The target is the YorD domain-containing protein of bacteriophage SP-beta.

Target sequence: MIQVYEYDENFILTKPVIIEPDEEGDYTIPKNCTTVQPPSFIKAMYHPSDKSWTEAATQEEKEELEKQIENGRVSSPVDLLKMQNAKLSFQVAAAEKENAQRRQREADTALLIAQLQKDITDLKEGK

Starting binder sequence: SQEQLNEIIFFIELILESDDEEEFEAYFSAAKSIAYEVLDEYGLEEALNILDNIANYILPAISDPKKRQWLAPNLFFPRRDLRIAGKKRQ

Predicted structure:
Amino acid sequence: MIQVYEYDENFILTKPVIIEPDEEGDYTIPKNCTTVQPPSFIKAMYHPSDKSWTEAATQEEKEELEKQIENGRVSSPVDLLKMQNAKLSFQVAAAEKENAQRRQREADTALLIAQLQKDITDLKEGK
Amino acid sequence: SQEQLNEIIFFIELILESDDEEEFEAYFSAAKSIAYEVLDEYGLEEALNILDNIANYILPAISDPKKRQWLAPNLFFPRRDLRIAGKKRQ
């Protein structure tokens, strides 16, 4: 698969698009897409003649997106609860892995002790 | 930090098992929050490595083409936003 970049009738980036290969492994790229990755522009405009991107955002559009980015750093209450649940799940999974490793070491030690006991018994019996 | 990296890998595993967009948003929000903390402490390059590693792990691991199509903008635009935020702080 490859990622290409879709643009609208004004050549403004709209979204990345994933293109799957055909049965022969070839990729067909739609006419309104380019393989050229846009820089981190606010309003990326594609120029087919140069195969390049330029910034088309006005200062007002730039300031509005920067405000939205800063506001978006504040998580919603539902998102915070889901993040807490995921973090707790991570802690439980790590503890379970550590416990499984400890149980394996205990099993290995028990097998060694059993073998040594057998060896001692064999020596006492003259084997 | 190694602890933050391990948390992110765990969130990636939860994302790969997720069947809906709301669960992805919640789990990816945790990764974004960590990336913004790293941006504040260590700078843009280190923060971008976090989100780039997540994207590079997730897209190849997803077998459903429809889910990959949905994920592409949701991995791309947050990384653009992180770059914009990091340039403003420089």
């Amino acid at each position: 698969m490859i990622q290409v970049y879709e643009y609208d009738e004004n050549f403004i980036l709209t979204k990345p698009v994933i293109i799957e290969p055909d049965e022969e492994g070839d990729y067909t790229i739609p006419k309104n897409c380019t393989t050229v990755q846009p820089p981190s522009f606010i309003k990326a405009m594609y120029h087919p003649s140069d195969k390049s991107w330029t910034e088309a955002a006005t200062q007002e559009e730039k300031e509005e997106l920067e405000k939205q980015i800063e506001n978006g750093r504040v998580s919603s209450p539902v998102d915070l609860l889901k993040m807490q649940n995921a973090k707790l799940s991570f802690q439980v999974a790590a503890a379970e892995k550590e416990n499984a490793q400890r149980r394996q070491r205990e099993a290995d030690t028990a097998l060694l002790i059993a073998q040594l006991q057998k060896d001692i018994t064999d020596l006492k019996e003259g084997k | 930090s190694q602890e933050q990296l391990n948390e992110i890998i765990f969130f990636i595993e939860l994302i790969l098992e997720s069947d809906d967009e709301e669960e992805f948003e919640a789990y990816f929000s945790a990764a974004k929050s960590i990336a913004y903390e790293v941006l504040d402490e260590y700078g843009l390059e280190e923060a971008l490595n976090i989100l780039d590693n997540i994207a590079n792990y997730i897209l190849p691991a997803i077998s459903d083409p429809k889910k990959r199509q949905w994920l592409a903008p949701n991995l791309f635009f947050p990384r653009r936003d992180l770059r914009i935020a990091g340039k403003k702080r420089q």

All structures and outcomes described here are computed predictions, not laboratory measurements.

## Step 1: A26H + P73Y + F76S

The starting design is the first reference. Its A26, on helix 2, rests against target K82. On helix 4, P73 touches target P16, and F76 lies against target Y5, L13 and P16.

The three replacements together are predicted to be very harmful, and the binder can no longer be placed reliably. A likely cause is that serine cannot cover the hydrophobic patch under the F76 ring, although the bulkier residues at 26 and 73 may contribute.

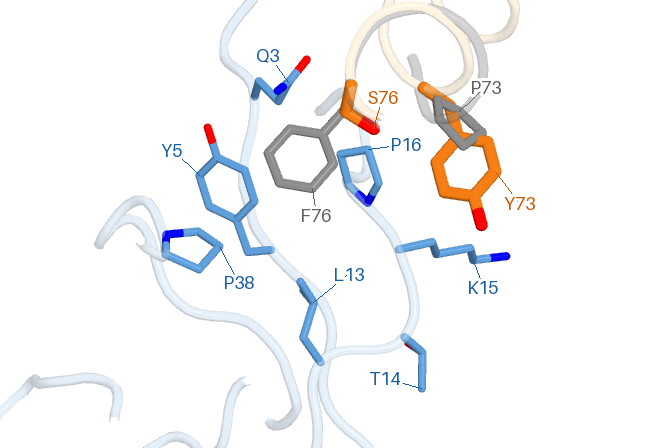
F76S and P73Y, laid onto the earlier design's pose near target Y5, L13 and P16, with old side chains gray, new ones orange and target residues blue. Here and below, any dashes link polar atoms that lie close in one sampled model; the text goes by what most predictions agree on, which may be fewer bonds.

## Step 2: L14I + A72M + K88S + R89S

On binder helix 4, A72 touches target P16 and I18, K88 grazes target E66, and R89 sits near the similarly charged target R73. Binder L14, on helix 1, has no lasting contact.

The modelled interface deteriorates, so the reference stays. M72 adds target Q3, and binder Y27, E37 and Q69 gain contacts, but Q69 stops leaning on target I18 and F77 leaves target P16. Methionine may crowd its neighbors, and removing the like-charge pair does not rescue the set.

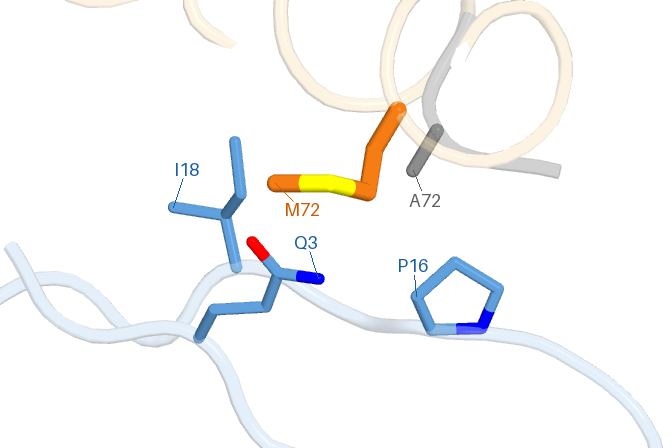
A72M beside target Q3, P16 and I18.

## Step 3: E7R + A30H + P73G + F77E

Binder E7, on helix 1, lies against target F90, and A30, on helix 2, brushes target M83. P73 and F77 both meet target P16, with F77 also covering target K15.

This set is predicted to impair binding severely, leaving no dependable bound structure. Glycine may loosen helix 4 just where glutamate removes an aromatic surface, but neither effect is separated from the other replacements.

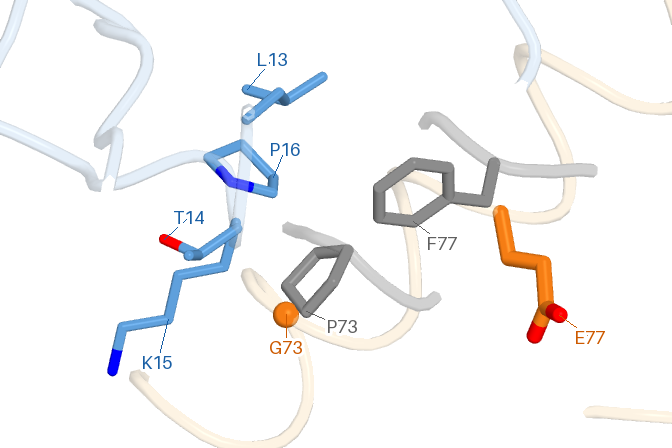
F77E and P73G next to target L13, T14, K15 and P16.

## Step 4: D81K + K88Y

Both positions lie late in binder helix 4, facing a target helix. D81 contacts target I69, while K88 only just reaches target E66.

The pair is predicted to be very harmful, and no clear binding arrangement emerges. Lysine at 81 brings more positive charge to a stretch that already holds binder R80 and R83, while tyrosine at 88 gives up a possible attraction to target E66. Either could unsettle this end of the helix.

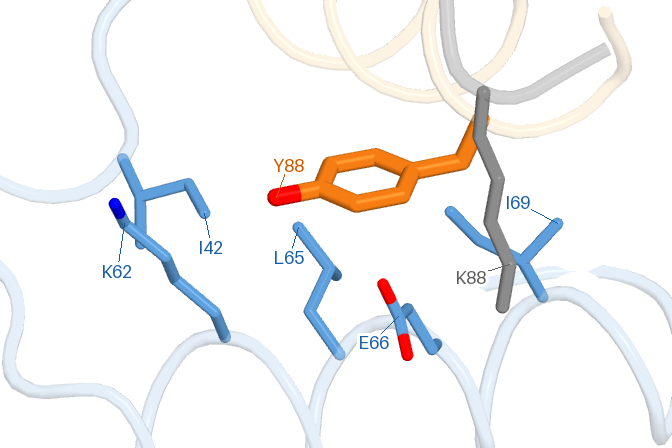
K88Y with target I42, L65, E66 and I69.

## Step 5: Q69N + P73T + K87L

On helix 4, binder Q69 leans on target I18 and hydrogen-bonds to its backbone. P73 touches target P16, and binder K87 has no regular partner.

The replacements are predicted to impair binding, and the binder's position becomes uncertain. Asparagine keeps the amide of glutamine but is one carbon shorter, so it may fail to reach the backbone of the target strand.

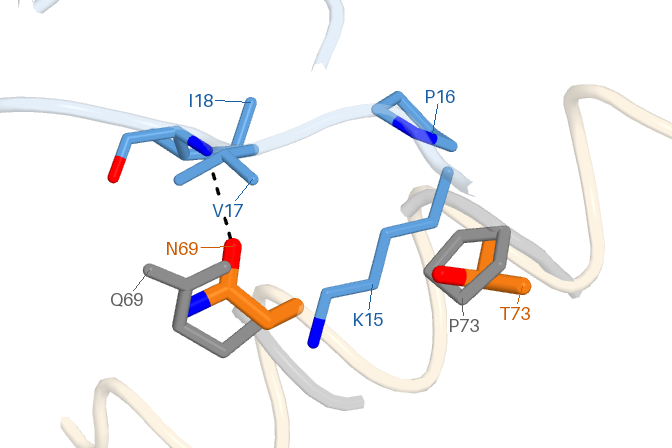
Q69N and P73T along target K15, P16, V17 and I18.

## Step 6: E7L + A30M + A72G

In the reference, binder E7 meets target F90, A30 lightly touches target M83, and A72 fits against target P16 and I18.

The combination is predicted to be harmful, with no placement firm enough to show new contacts. Glycine removes the methyl group facing the target strand and tends to destabilize helices, which could outweigh any benefit from added hydrophobic surface at 7 and 30.

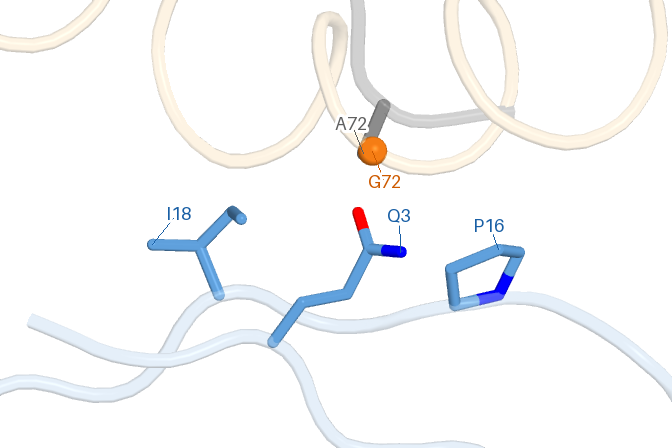
A72G opposite target Q3, P16 and I18.

## Step 7: E22K + S29D + A30K

These replacements all fall on binder helix 2. E22 has no stable contact, S29 skims target D79 and M83, and A30 also skims M83.

The predicted harm is large, and the complex has no trustworthy model. Aspartate at 29 may repel target D79, and lysine at 30 would put a long, charged side chain beside the hydrophobic target M83.

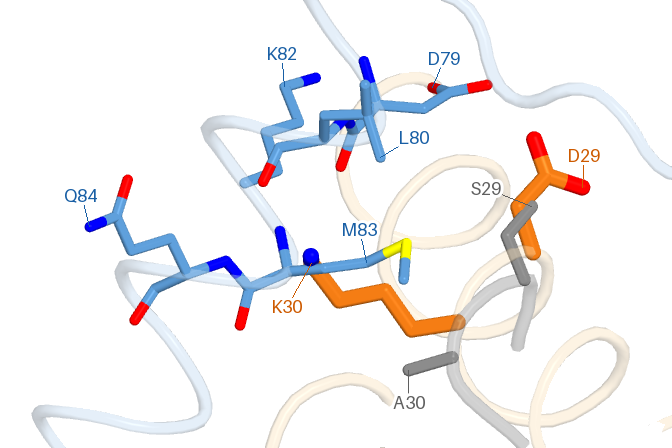
A30K and S29D, laid onto the earlier design's pose near target D79, K82 and M83.

## Step 8: F76W + R80Q + R89D

Binder F76 covers target Y5, L13 and P16. Further along helix 4, R80 rests on target S40 and R89 lies close to target R73.

Together the replacements are predicted to impair binding greatly, and the binder finds no reliable position. Aspartate near target R73 looks attractive by charge alone, so suspicion falls more readily on tryptophan being too large for the patch, or on the loss of arginine's reach at 80. The step cannot distinguish these causes.

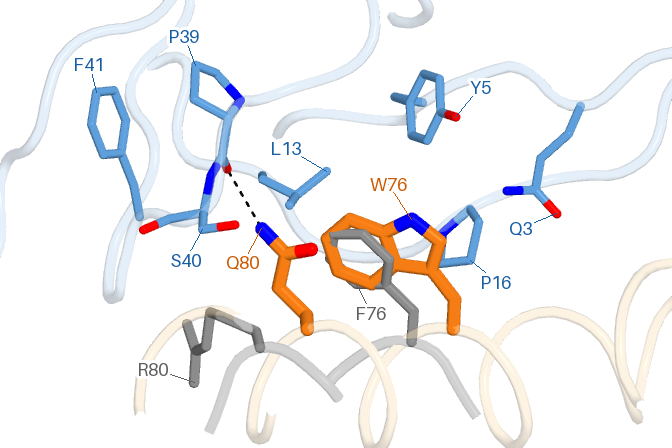
F76W and R80Q among target Y5, L13, P16 and S40.

## Step 9: A26N + Y36F

On binder helix 2, A26 contacts target K82 and Y36 lies against target R73.

Here the modelled interface deteriorates. F36 keeps target R73 and adds target I69, and binder L59 reaches target M1, but N26 has no lasting contact. That loss suggests asparagine is the costly replacement, though the missing tyrosine hydroxyl could also matter. Extra contacts alone do not make a better design.

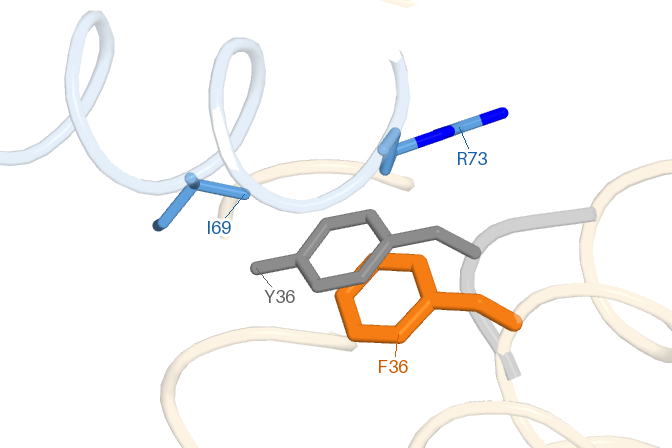
Y36F with target I69 and R73.

## Step 10: Y36D + F77L

Two aromatic binder residues are replaced: Y36, which rests on target R73, and F77, which rests on target K15 and P16.

This pair is predicted to be very harmful, and the bound arrangement is unresolved. Flat rings can lie along arginine and lysine side chains, and it seems that an opposite charge at 36, a smaller hydrophobic group at 77, or both, substitute poorly.

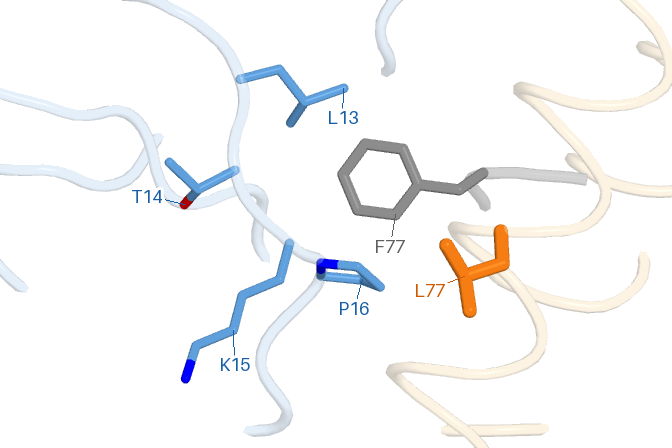
F77L facing target L13, T14, K15 and P16.

## Step 11: S29N + E45D + P78L + R83Q

Binder S29 brushes target D79 and M83, and R83 lies against target S40. Neither E45 on helix 3 nor P78 on helix 4 holds a target contact.

The set is predicted to improve binding, and all four replacements enter the reference. Q83 stays against target S40 and adds a hydrogen bond to it, while N29 remains marginal and D45 and L78 have no steady partners. Binder Q69 gains a hydrogen bond to the backbone of target P16 but loses its packing against I18, and binder A72 and F77 leave P16. The new bonds may help, as may removing a proline from within helix 4.

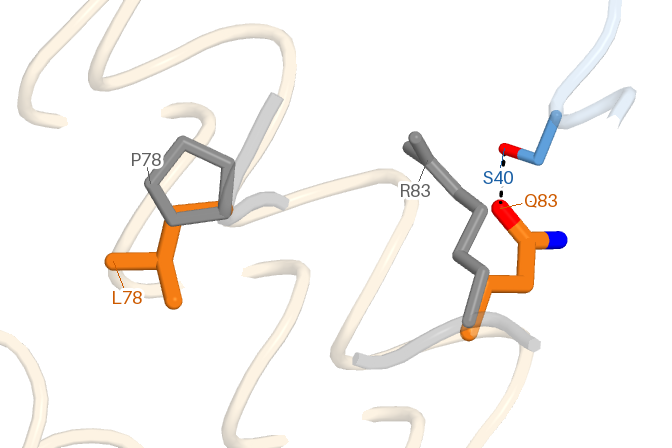
R83Q and P78L, shown with target S40.

## Step 12: F11L + A26G + L39E + L59E

In the new reference, binder F11 covers target A86 and K87, and A26 touches target K82. L39 grazes target R73, and L59, on helix 3, grazes target M1 and Q3.

These replacements are predicted to impair binding sharply and are dropped. With no credible pose, the reasons are tentative: leucine offers less surface than the F11 ring, glycine may weaken helix 2, and exchanging leucines for glutamates may disturb the binder's own packing.

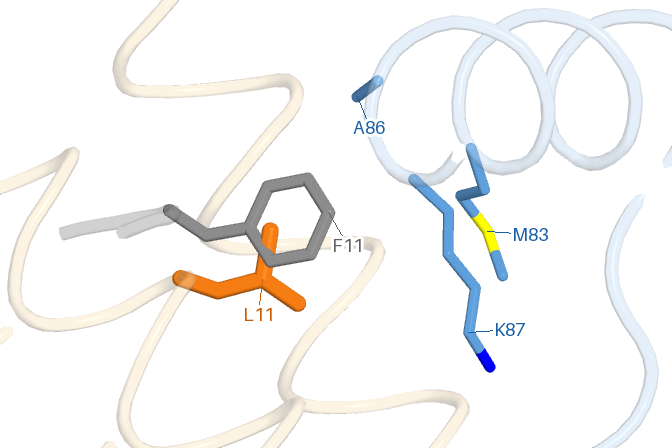
F11L, laid onto the earlier design's pose beside target M83, A86 and K87.

## Step 13: A30V + P73E

Binder A30 makes only glancing contact with target M83, while P73 now lies against target K15 and P16.

The modelled interface improves, and both replacements are carried forward. V30 settles against target M83 and A86, E73 keeps both of proline's partners, and binder F11 loses target K87. Valine plausibly fills a small hydrophobic gap. Glutamate may give a more regular helix and complement the charge of target K15, although no salt bridge appears. Neither replacement can take sole credit.

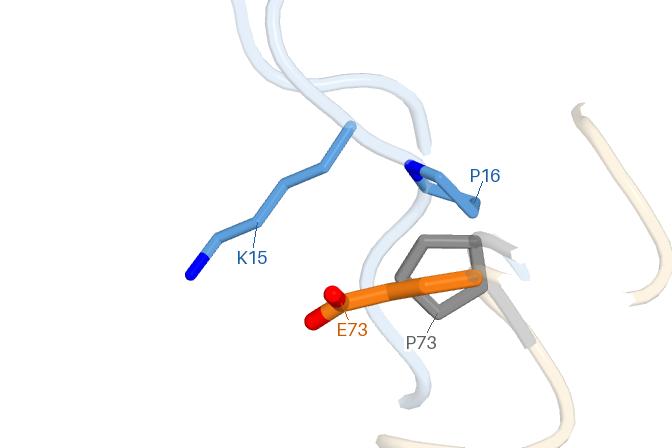
P73E next to target K15 and P16.

## Step 14: L5K + F24M + G86F

Binder L5, F24 and G86 sit on helices 1, 2 and 4, and none has a persistent contact with the target.

The trio is predicted to be helpful and joins the reference. The new residues also lack steady target contacts, though binder K88 now rests against target E66. The contacts explain little here. An indirect effect is possible, such as a firmer helix 4 once its glycine is gone.

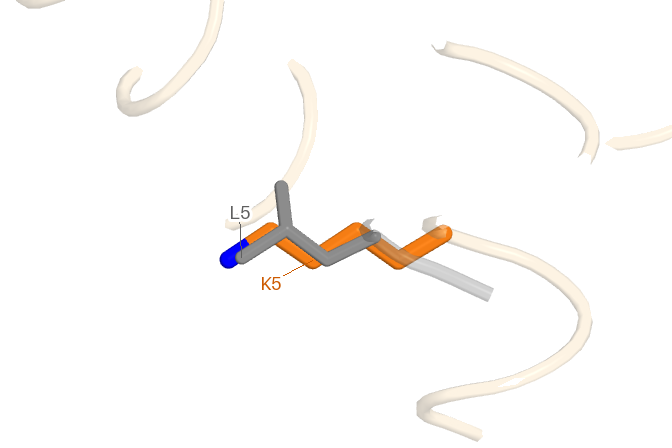
L5K, with no target residue near enough to be drawn.

## Step 15: A26V + V30R + R68K + A72M

Binder A26 now only grazes target K82, and V30 touches target M83. R68 lies on target M1 and forms a salt bridge with target E20, while A72 meets target I18.

The modelled interface deteriorates, leaving the reference unchanged. V26 presses on target K82, R30 keeps M83, K68 retains its partners and adds I18, and M72 spreads across target Q3, P16, V17 and I18. Binder K88 gains a salt bridge to target E66, but F11 loses target A86. The larger side chains may shift the binder enough to lift helix 1. A72M also features in the decline at step 2, though never alone.

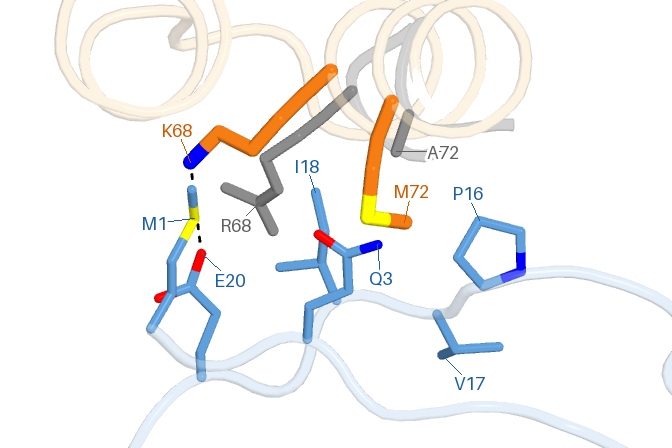
A72M and R68K near target M1, Q3, P16, I18 and E20.

## Step 16: E7R + I15A + N56D

Binder E7 now just brushes target K87. I15 on helix 1 and N56 on helix 3 have no regular target partners.

The replacements are predicted to be harmless but bring no clear gain, so the reference is kept. None of the new residues holds a contact, while binder K88 forms a salt bridge with target E66. These positions appear tolerant, which hints that E7R is not the main problem in step 3.

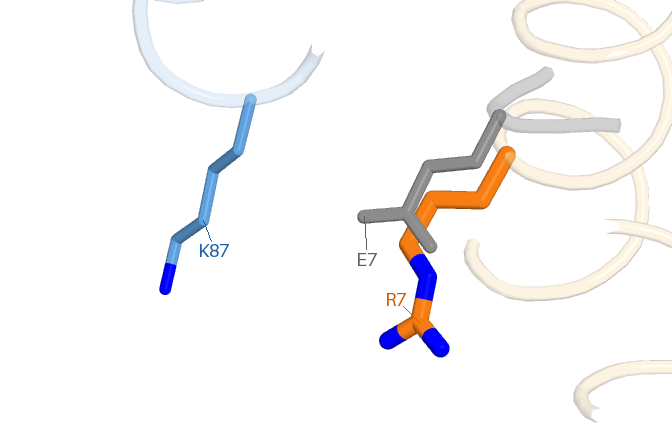
E7R alongside target K87.

## Step 17: F11I + S33D + E73N + F77G

Binder F11 touches target A86, and S33 hydrogen-bonds to target S75. E73 lies against target K15 and P16, and F77 also meets K15.

This set is predicted to be very harmful and is discarded. No reliable complex is obtained, perhaps because contacts on three helices change at once. Glycine at 77 is a strong suspect, since it removes a ring and makes helix 4 more flexible.

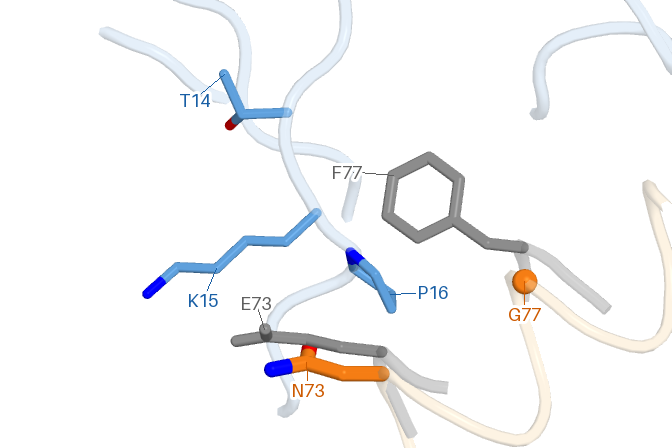
E73N and F77G by target T14, K15 and P16.

## What the predictions favor

The best design is the reference from step 14, predicted to bind far better than the start. It carries L5K + F24M + S29N + A30V + E45D + P73E + P78L + R83Q + G86F.

Final binder sequence: SQEQKNEIIFFIELILESDDEEEMEAYFNVAKSIAYEVLDEYGLDEALNILDNIANYILPAISDPKKRQWLAENLFFLRRDLQIAFKKRQ

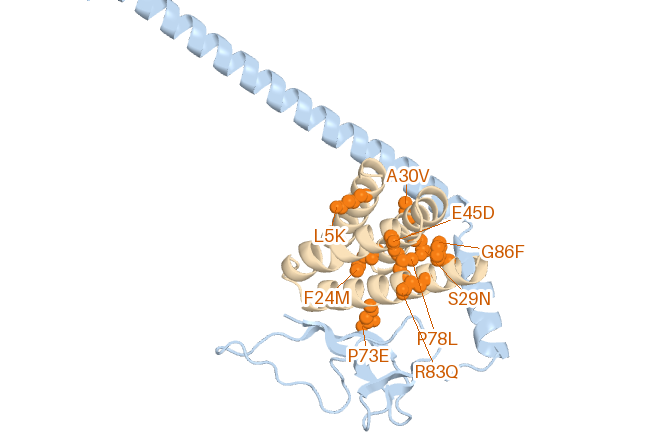
The whole final complex, with the target pale blue, the binder pale orange and side chains that differ from the start as orange spheres.

Binder helix 4 carries most of the modelled interface. The predictions favor phenylalanine at 76 against target Y5, L13, P16 and P38, and phenylalanine at 77 and glutamate at 73 against target K15. They also favor arginine at 68 for target E20, glutamine at 69 for the backbone of target P16 and I18, and a small alanine at 72. Binder R80 and Q83 engage the loop around target S40, while D81 and I84 meet target I69.

Elsewhere, the favored binder places the rings of F10 and F11 against target F90 and A86, a compact hydrophobic valine at 30 against target M83, and serine at 33 by target S75. Binder Y36 and D40 offer target R73 both a ring and a negative charge.

Because every replacement comes in a group, single-position preferences remain inferences. The predictions argue against exchanging the rings at 11, 76 and 77, placing long side chains at 30 or 72, putting a negative charge beside target D79, and introducing glycine into the contacting helices.